Refining a minibinder against a SUKH-1 family protein

The target is an SMI1 / KNR4 family (SUKH-1) protein from Pedobacter.

Target sequence: MSRSLFAKKDIEELLHLLKRRKARVEHVDEVPVSDVHYLMYISAYEGVEVTPDIELFGYEKALKENRYIEENYPDLSLSLWMIGSSGQGDGWFLDRNSGFILFYDHDQGEYNEKSGFLSFQIGFLEFIQAAFLFQEFESLLEEDHSVEESEKLLKIGLDAINPIIFDLYPYKY

Starting binder sequence: RRRRRLRRRLQRRLRRALGLDFSDIVRRFWRARRRGETDDDVFEDLARRAAAQGDDAAFDEFQALR

Folding the sequences together gives this model.
């Protein structure tokens, strides 16, 4: 039981929620991003579905999905690294240059230009902090709590991480 | 709204049950859209494939959430 719903979790608390890999990744240099928290995650932890809208790929799946992007969309591959997905077919990425989280709504159709990707202007740490707050929100809704009241609590928690997140998050309840 | 959340969870389970990568699913969505079909048409097809492999529970859950 969470003692404080929608409280921002520090890195140590987040690591306790993740499942550690049996062995560290041997070739983390194949991951072409510099975000230190993502590198900690991808090198030492297994993939996880934090919510149905936020799956974070583990190392092997991330390599496989990004190989597809490199082969089929080489110009975008130079700028993007896919880190996860939603159950609806949307994608979560890191911008390789800025380190920001990007989102791609698959209803736009096949990948084309960088301008089709929505920047959240946050890095991986803030993203995963937010993801676990969304997980708490999902749990309240499964327990039939009011959407409106739960959203108020969620917004307060997300604003404590970064006030940009609540309005940019693509999924509305 | 609860049905949409449960449907999203089922969709991911179907991908895992069939051994499909994210890119495999999204290409199916894009192809369906070009034919005037919907994402739900894709997931119905995947649910039927899971049932054919013996995962009747996934198909039954999908039908209940339609």
């Amino acid at each position: 039981m969470s003692r404080s719903l929608f409280a921002k979790k520090d890195i140590e608390e987040l690591l306790h929620l993740l499942k550690r890999r049996k062995a560290r990744v041997e070739h983390v240099d194949e991951v072409p991003v510099s975000d230190v928290h993502y590198l900690m995650y991808i090198s030492a932890y297994e993939g996880v579905e934090v919510t149905p809208d936020i799956e974070l790929f583990g190392y092997e799946k991330a390599l496989k999905e990004n190989r597809y992007i490199e082969e089929n969309y080489p110009d975008l591959s130079l700028s993007l690294w896919m880190i996860g997905s939603s159950g609806q077919g949307d994608g979560w990425f890191l911008d390789r240059n800025s380190g920001f989280i990007l989102f791609y709504d698959h209803d736009q159709g096949e990948y084309n230009e960088k301008s089709g990707f929505l920047s959240f202007q946050i890095g991986f740490l803030e993203f995963i902090q937010a993801a676990f707050l969304f997980q708490e929100f999902e749990s309240l809704l499964e327990e039939d709590h009011s959407v409106e009241e739960s959203e108020k609590l969620l917004k307060i928690g997300l604003d404590a991480i970064n006030p940009i997140i609540f309005d940019l998050y693509p999924y509305k309840y | 709204r609860r049905r949409r959340r449960l449907r999203r969870r089922l969709q991911r389970r179907l991908r895992r049950a069939l051994g499909l990568d994210f890119s495999d699913i999204v290409r199916r969505f894009w192809r369906a859209r070009r034919r005037g079909e919907t994402d739900d048409d894709v997931f119905e097809d995947l649910a039927r494939r899971a049932a054919a492999q013996g995962d009747d529970a996934a198909f039954d859950e999908f039908q209940a959430l339609r």

All structures here are modelled, and every effect on binding is predicted from those models rather than measured.

Round 1. What does F22P+F29L, in the binder's second helix, do to the starting design?

Result: The pair is expected to enhance affinity and becomes the current lead. F22 lies against target M82, S85, G89 and D90, whereas P22 meets G87. L29 keeps only a faint touch on target H106. Elsewhere, binder R15 gains a hydrogen bond to the target's G87 backbone and R4 a salt bridge to target D53. Removing the bulky rings may let the binder settle differently.

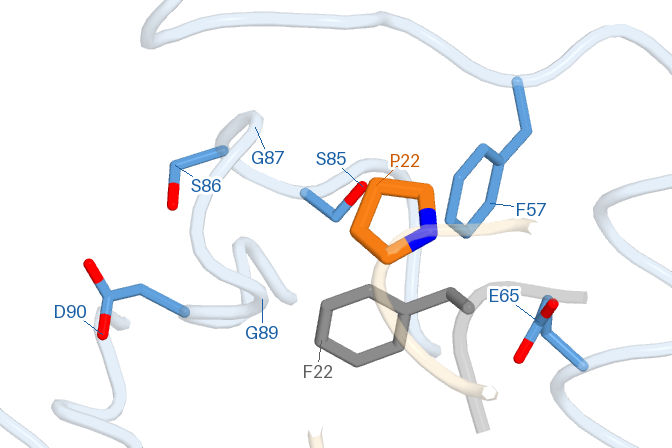
F22P near target E65, S85, G87 and G89, with the old side chain gray, the new one orange and target residues blue. Dashes in these pictures mark polar contacts in a single prediction; the text counts only contacts that most of the models share.

Round 2. How does R1K+W30D fare, at the N-terminus and in helix 2?

Result: It is predicted to weaken binding greatly, and the variant cannot be placed reliably. R1 only grazes target Y173, but W30 rests on target H106, G109, E110 and Y111 and hydrogen-bonds to the H106 backbone. The likelier cause is trading that broad ring for a small acid beside a glutamate.

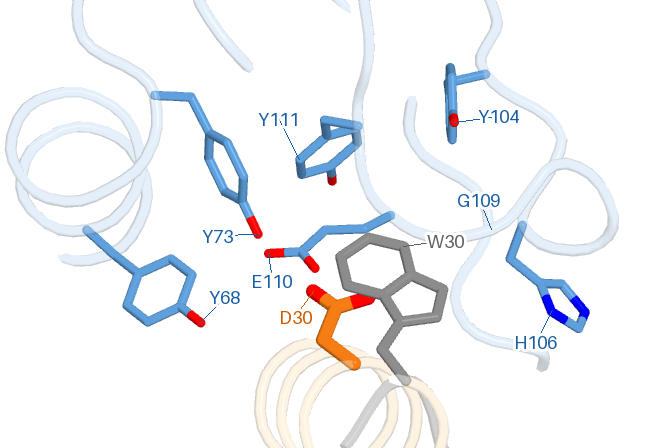
W30D with target H106, G109, E110 and Y111.

Round 3. What about R27K+L29N, both in helix 2?

Result: Affinity is expected to fall sharply, with no dependable bound model. In the current lead, R27 pairs with target E65 and leans on Y68, while L29 brushes target H106. Lysine preserves the charge, so a polar, helix-disfavoring asparagine may be the problem, though the contacts do not settle it.

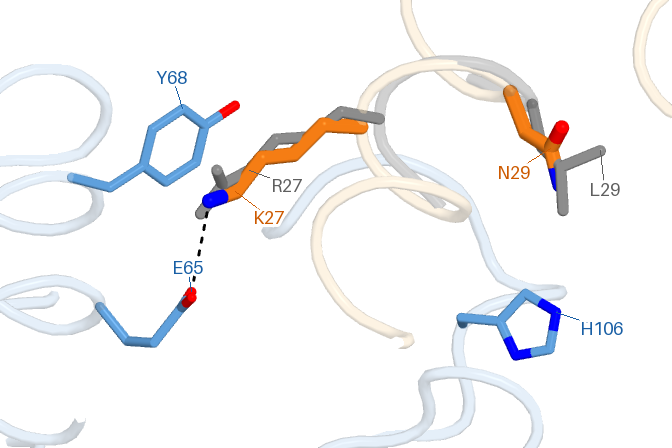
R27K+L29N beside target E65, Y68 and H106.

Round 4. What follows from P22H+R27Y in the same helix?

Result: Predicted binding is essentially unchanged, and the current lead stays. H22 reaches target M82, S85 and G89 and hydrogen-bonds to E65 and Y111. Uncharged Y27 forfeits the salt bridge to target E65 and hardly meets Y68. Gains and losses may cancel.

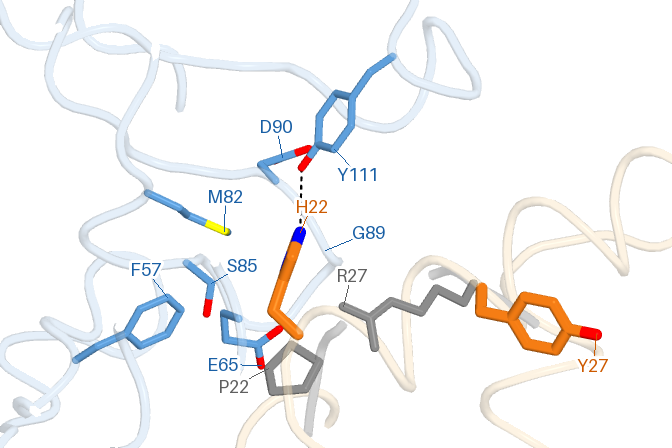
P22H+R27Y among target E65, M82, S85, G89 and Y111.

Round 5. How does R1M+R9K+V26Q, spanning the N-terminus and first two helices, compare?

Result: Expected affinity stays about level, so the set is not kept. M1 lies against target V147 and Y173. K9, unlike R9 here, contacts target P52 and pairs with E142. Q26 gives up valine's contact with target H106 but hydrogen-bonds to Y111 and the G89 backbone. Binder R15 meanwhile loses target G87, perhaps offsetting these additions.

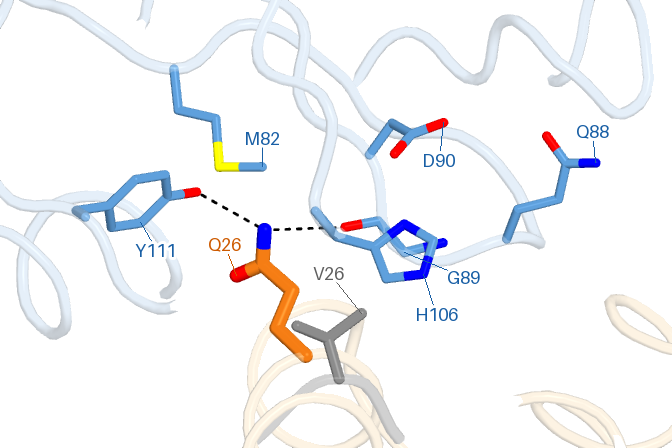
V26Q near target G89, H106 and Y111.

Round 6. What happens with R1N+R15G+W30F?

Result: This set is predicted to weaken binding and is dropped. N1 has no lasting contact, and G15 loses arginine's hold on target G87, while glycine may also loosen helix 1. F30 still covers target H106, G109 and E110, but misses Y111 and lacks the ring NH needed to hydrogen-bond to the H106 backbone.

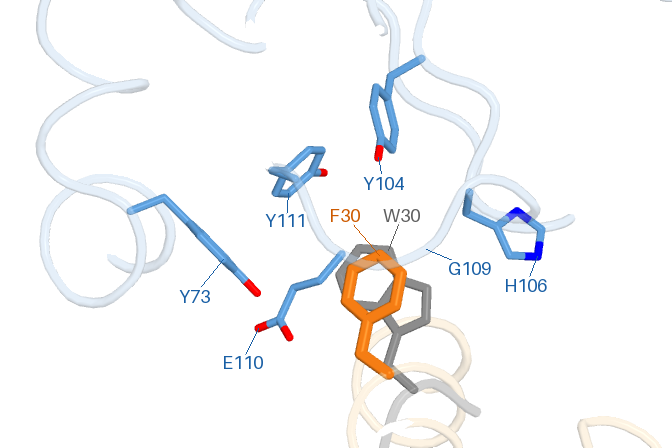
W30F against target H106, G109, E110 and Y111.

Round 7. Where does R15L+V26Q+R27D take the design?

Result: It is predicted to strengthen binding and becomes the current lead. L15 stays against target G87 without arginine's hydrogen bond. The Q26 amide again bonds to target Y111 and the G89 backbone, while D27 lets go of target E65 and Y68. Binder R8 shifts onto target Q88 and Y171. Because V26Q also belongs to the neutral set in round 5, it cannot take sole credit.

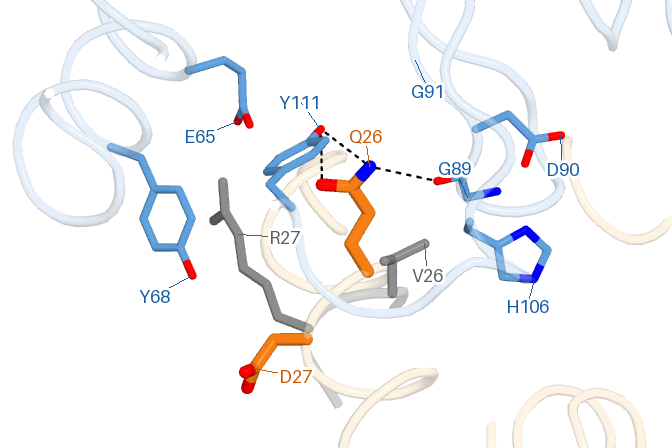
V26Q+R27D with target E65, Y68, G89 and Y111.

Round 8. What is the effect of R16V+I25Y, in helices 1 and 2?

Result: The pair is expected to reduce affinity severely, leaving the binder's placement uncertain. Valine cannot reproduce the salt bridge from R16 to target E49. I25 just skims target G89, where a larger tyrosine might not fit. Either replacement could be responsible.

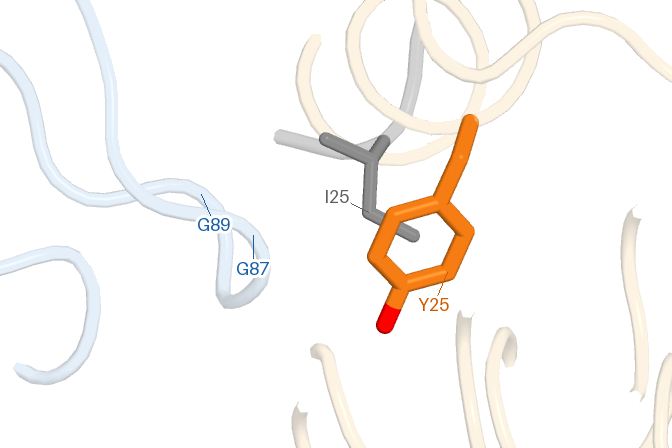
I25Y beside target G87 and G89.

Round 9. What comes of R5Y+R9K+E61A, in helices 1 and 4?

Result: Binding is predicted to strengthen, and all three enter the current lead. Where R5 touches target L141 and Y173, Y5 lies against E138, E142 and Y173 and hydrogen-bonds to E142. A ring with a polar tip plausibly suits this partly aromatic, partly acidic patch. K9 retains target P52 and the E142 salt bridge but loses the one to E138. Binder position 61 has no stable contact before or after, so any contribution is unexplained.

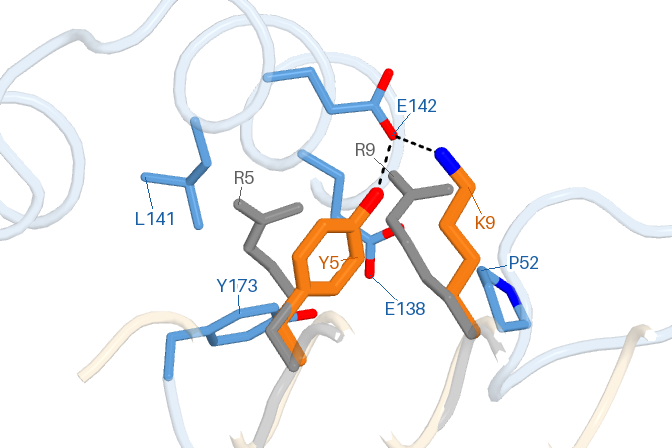
R5Y+R9K near target P52, E138, E142 and Y173.

Round 10. How does the binder respond to R12G+L29I?

Result: The replacements are predicted to weaken binding greatly. From helix 1, R12 forms salt bridges with target E49 and E55, hydrogen-bonds to the P52 and S85 backbones, and lies along S86 and G87. Glycine leaves only a trace of contact with target G87. Since I29 meets target H106 as L29 does, the lost arginine network is the probable cause.

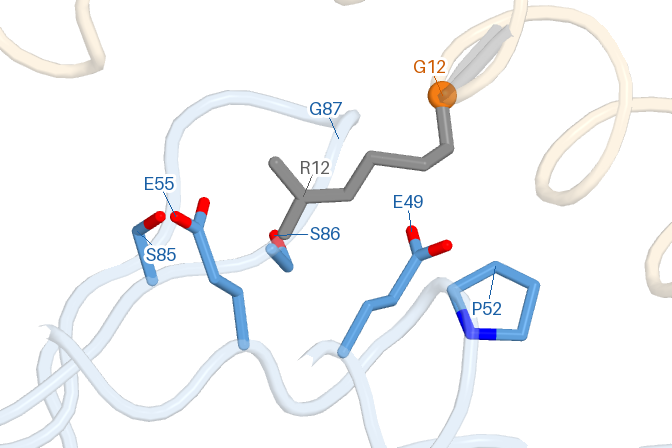
R12G amid target E49, P52, E55, S85 and G87.

Round 11. What does R8H+R12T+Q26S bring?

Result: A large drop in affinity is expected, and no trustworthy complex emerges. Besides R12, this removes R8, which pairs with target D53 and hydrogen-bonds to the K172 backbone, and Q26, which links target G89 and Y111. The shorter side chains probably cannot span these gaps, and positive charge is lost too.

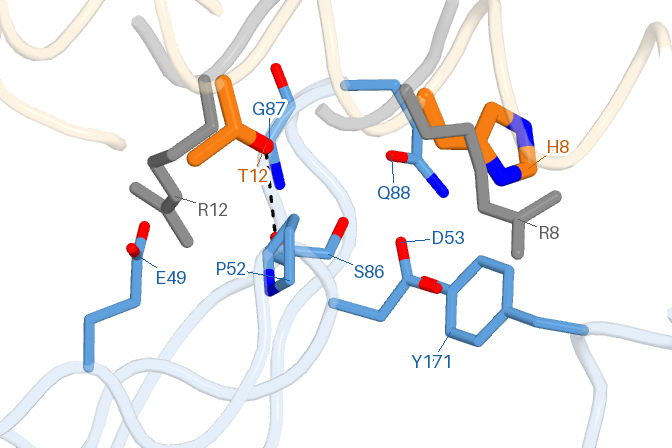
R8H+R12T with target E49, P52, D53, Q88 and Y171.

Round 12. And R2K+L15H, in the opening loop and helix 1?

Result: It is expected to reduce affinity and is set aside. K2 keeps arginine's salt bridge to target D144 and hydrogen bond to the L141 backbone, but no longer nestles against L141. H15 adds a hydrogen bond to the target's G87 backbone. These small differences do not clearly explain the decline.

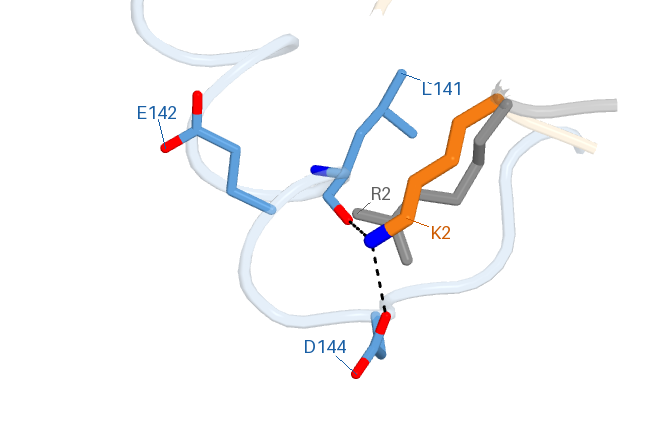
R2K near target L141, E142 and D144.

Round 13. What should we expect from R1M+R12E?

Result: Predicted binding weakens drastically, and the model finds no convincing arrangement. R1 scarcely reaches target Y173, and R1M is tolerated within the round 5 set. Suspicion falls on E12, which would put a negative charge between target E49 and E55.

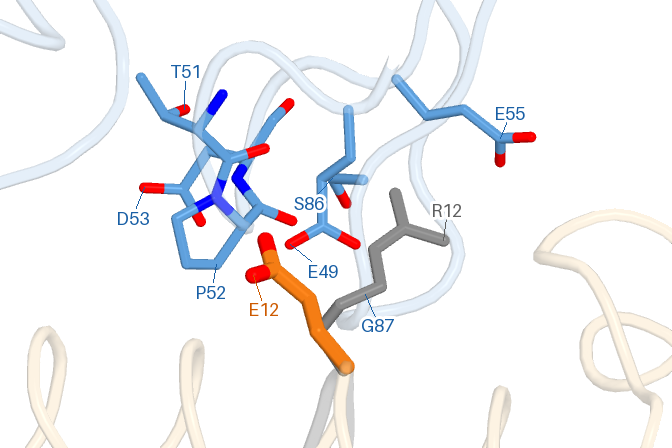
R12E, with the variant laid onto the earlier design's pose, near target E49, P52 and E55.

Round 14. How does R8N+S23F+L29E turn out?

Result: It is expected to reduce affinity steeply, with the bound position unresolved. N8 cannot keep the salt bridge to target D53. F23 replaces a small serine that hydrogen-bonds to target E65 beside Y68, and E29 puts a charge where leucine rests on target H106. All three could contribute.

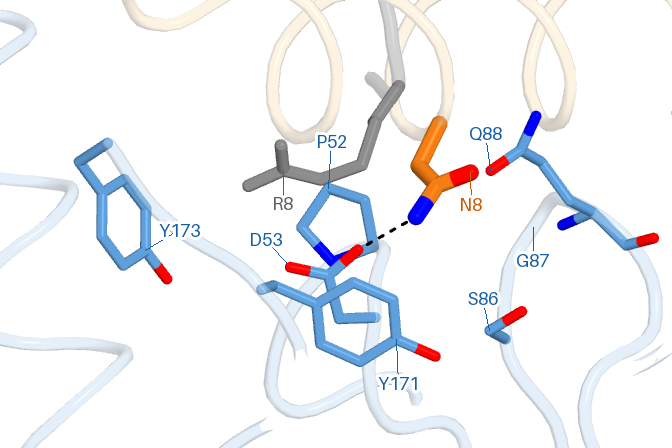
R8N beside target D53, Q88 and Y171.

Round 15. What does K9L+R12E+D21E do?

Result: Binding is predicted to be far weaker, and no reliable placement is found. Leucine cannot form the K9 salt bridge to target E142, and E12 again reverses the charge facing target E49 and E55. D21E lengthens the loop acid that pairs with target K64. Lost charge complementarity is a plausible reading.

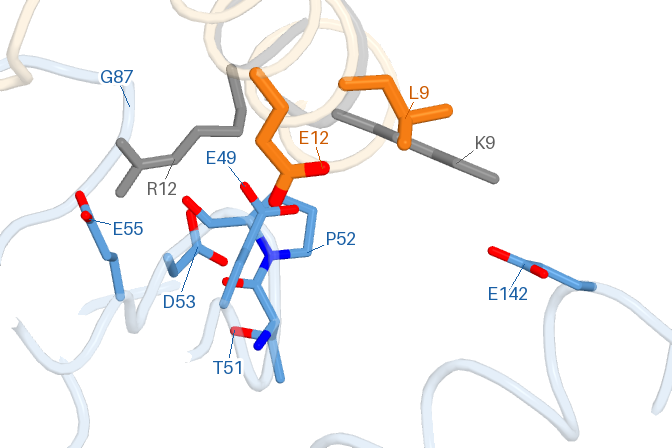
K9L+R12E, with the variant laid onto the earlier design's pose, near target E49, P52, E55 and E142.

Round 16. What is the outcome of R1M+R7K, near the N-terminus?

Result: The pair is expected to enhance affinity and joins the current lead. M1 settles against target E142, replacing arginine's glancing contact with Y173. Position 7, in helix 1, has no steady partner with either side chain. The methionine contact may help, but it is only a thin explanation.

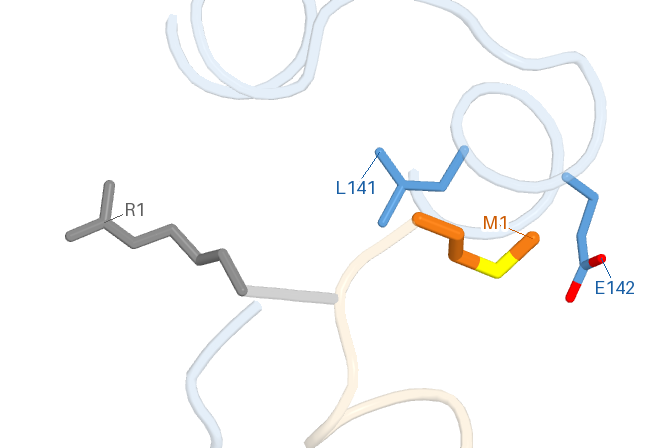
R1M, with the old binder laid onto the new pose, beside target L141 and E142.

Round 17. How does Y5W+R12V+L29Y perform?

Result: It is predicted to weaken binding greatly, with no credible docked structure. W5 lacks the tyrosine hydroxyl suited to bonding with target E142, and Y29 adds bulk by target H106. V12 can supply neither the charge nor the side-chain hydrogen bonds of R12, which is probably the larger loss.

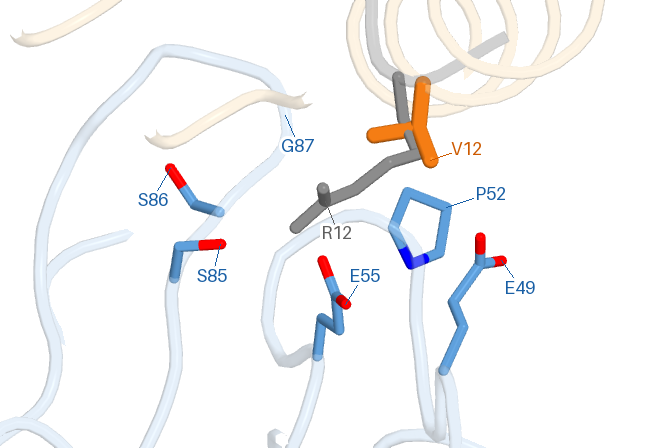
R12V among target E49, P52, E55 and S85.

The overall best is the round 16 design, predicted to bind far more strongly than the start. It carries R1M+R5Y+R7K+R9K+R15L+F22P+V26Q+R27D+F29L+E61A.

Final sequence: MRRRYLKRKLQRRLLRALGLDPSDIQDRLWRARRRGETDDDVFEDLARRAAAQGDDAAFDAFQALR

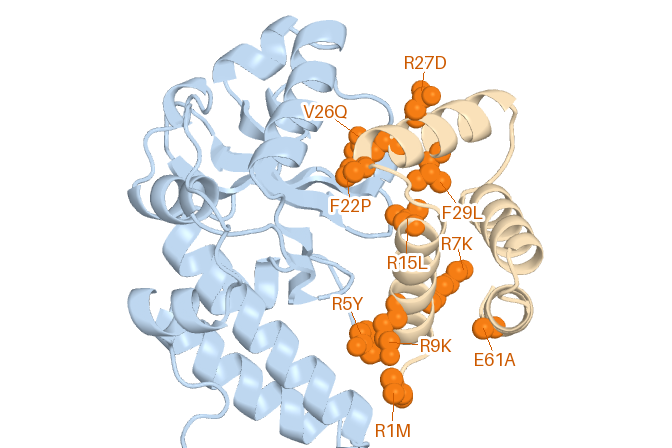
The whole final complex, with the target pale blue, the binder pale orange and side chains that differ from the start as orange spheres.

What, then, does this target want? The predictions favor a first helix that offers long, positive side chains to the target's acids. Binder R12 appears central, joining target E49 and E55 to nearby backbone: every variant lacking it fares far worse, though each carries other replacements too. Around it, binder R8, K9 and R16 pair with target D53, E142 and E49, respectively. Tyrosine at binder position 5 and methionine at 1 fit near target E142, and leucine suffices at 15.

Along helix 2, the predictions favor a design with compact P22, small polar S23 by target E65, Q26 reaching target G89 and Y111, and nonpolar L29 on target H106. Binder W30 supplies both a broad ring and a hydrogen bond donor. Binder R33 and R34 pair with target D107 and E110, but their importance is untested.

The same predictions argue against shortening or reversing the charge of binder R12, removing the charge at 8 or 16, putting glycine at 15, placing asparagine or glutamate at 29, or giving up tryptophan at 30. Because the replacements come in groups, each of these preferences remains an inference.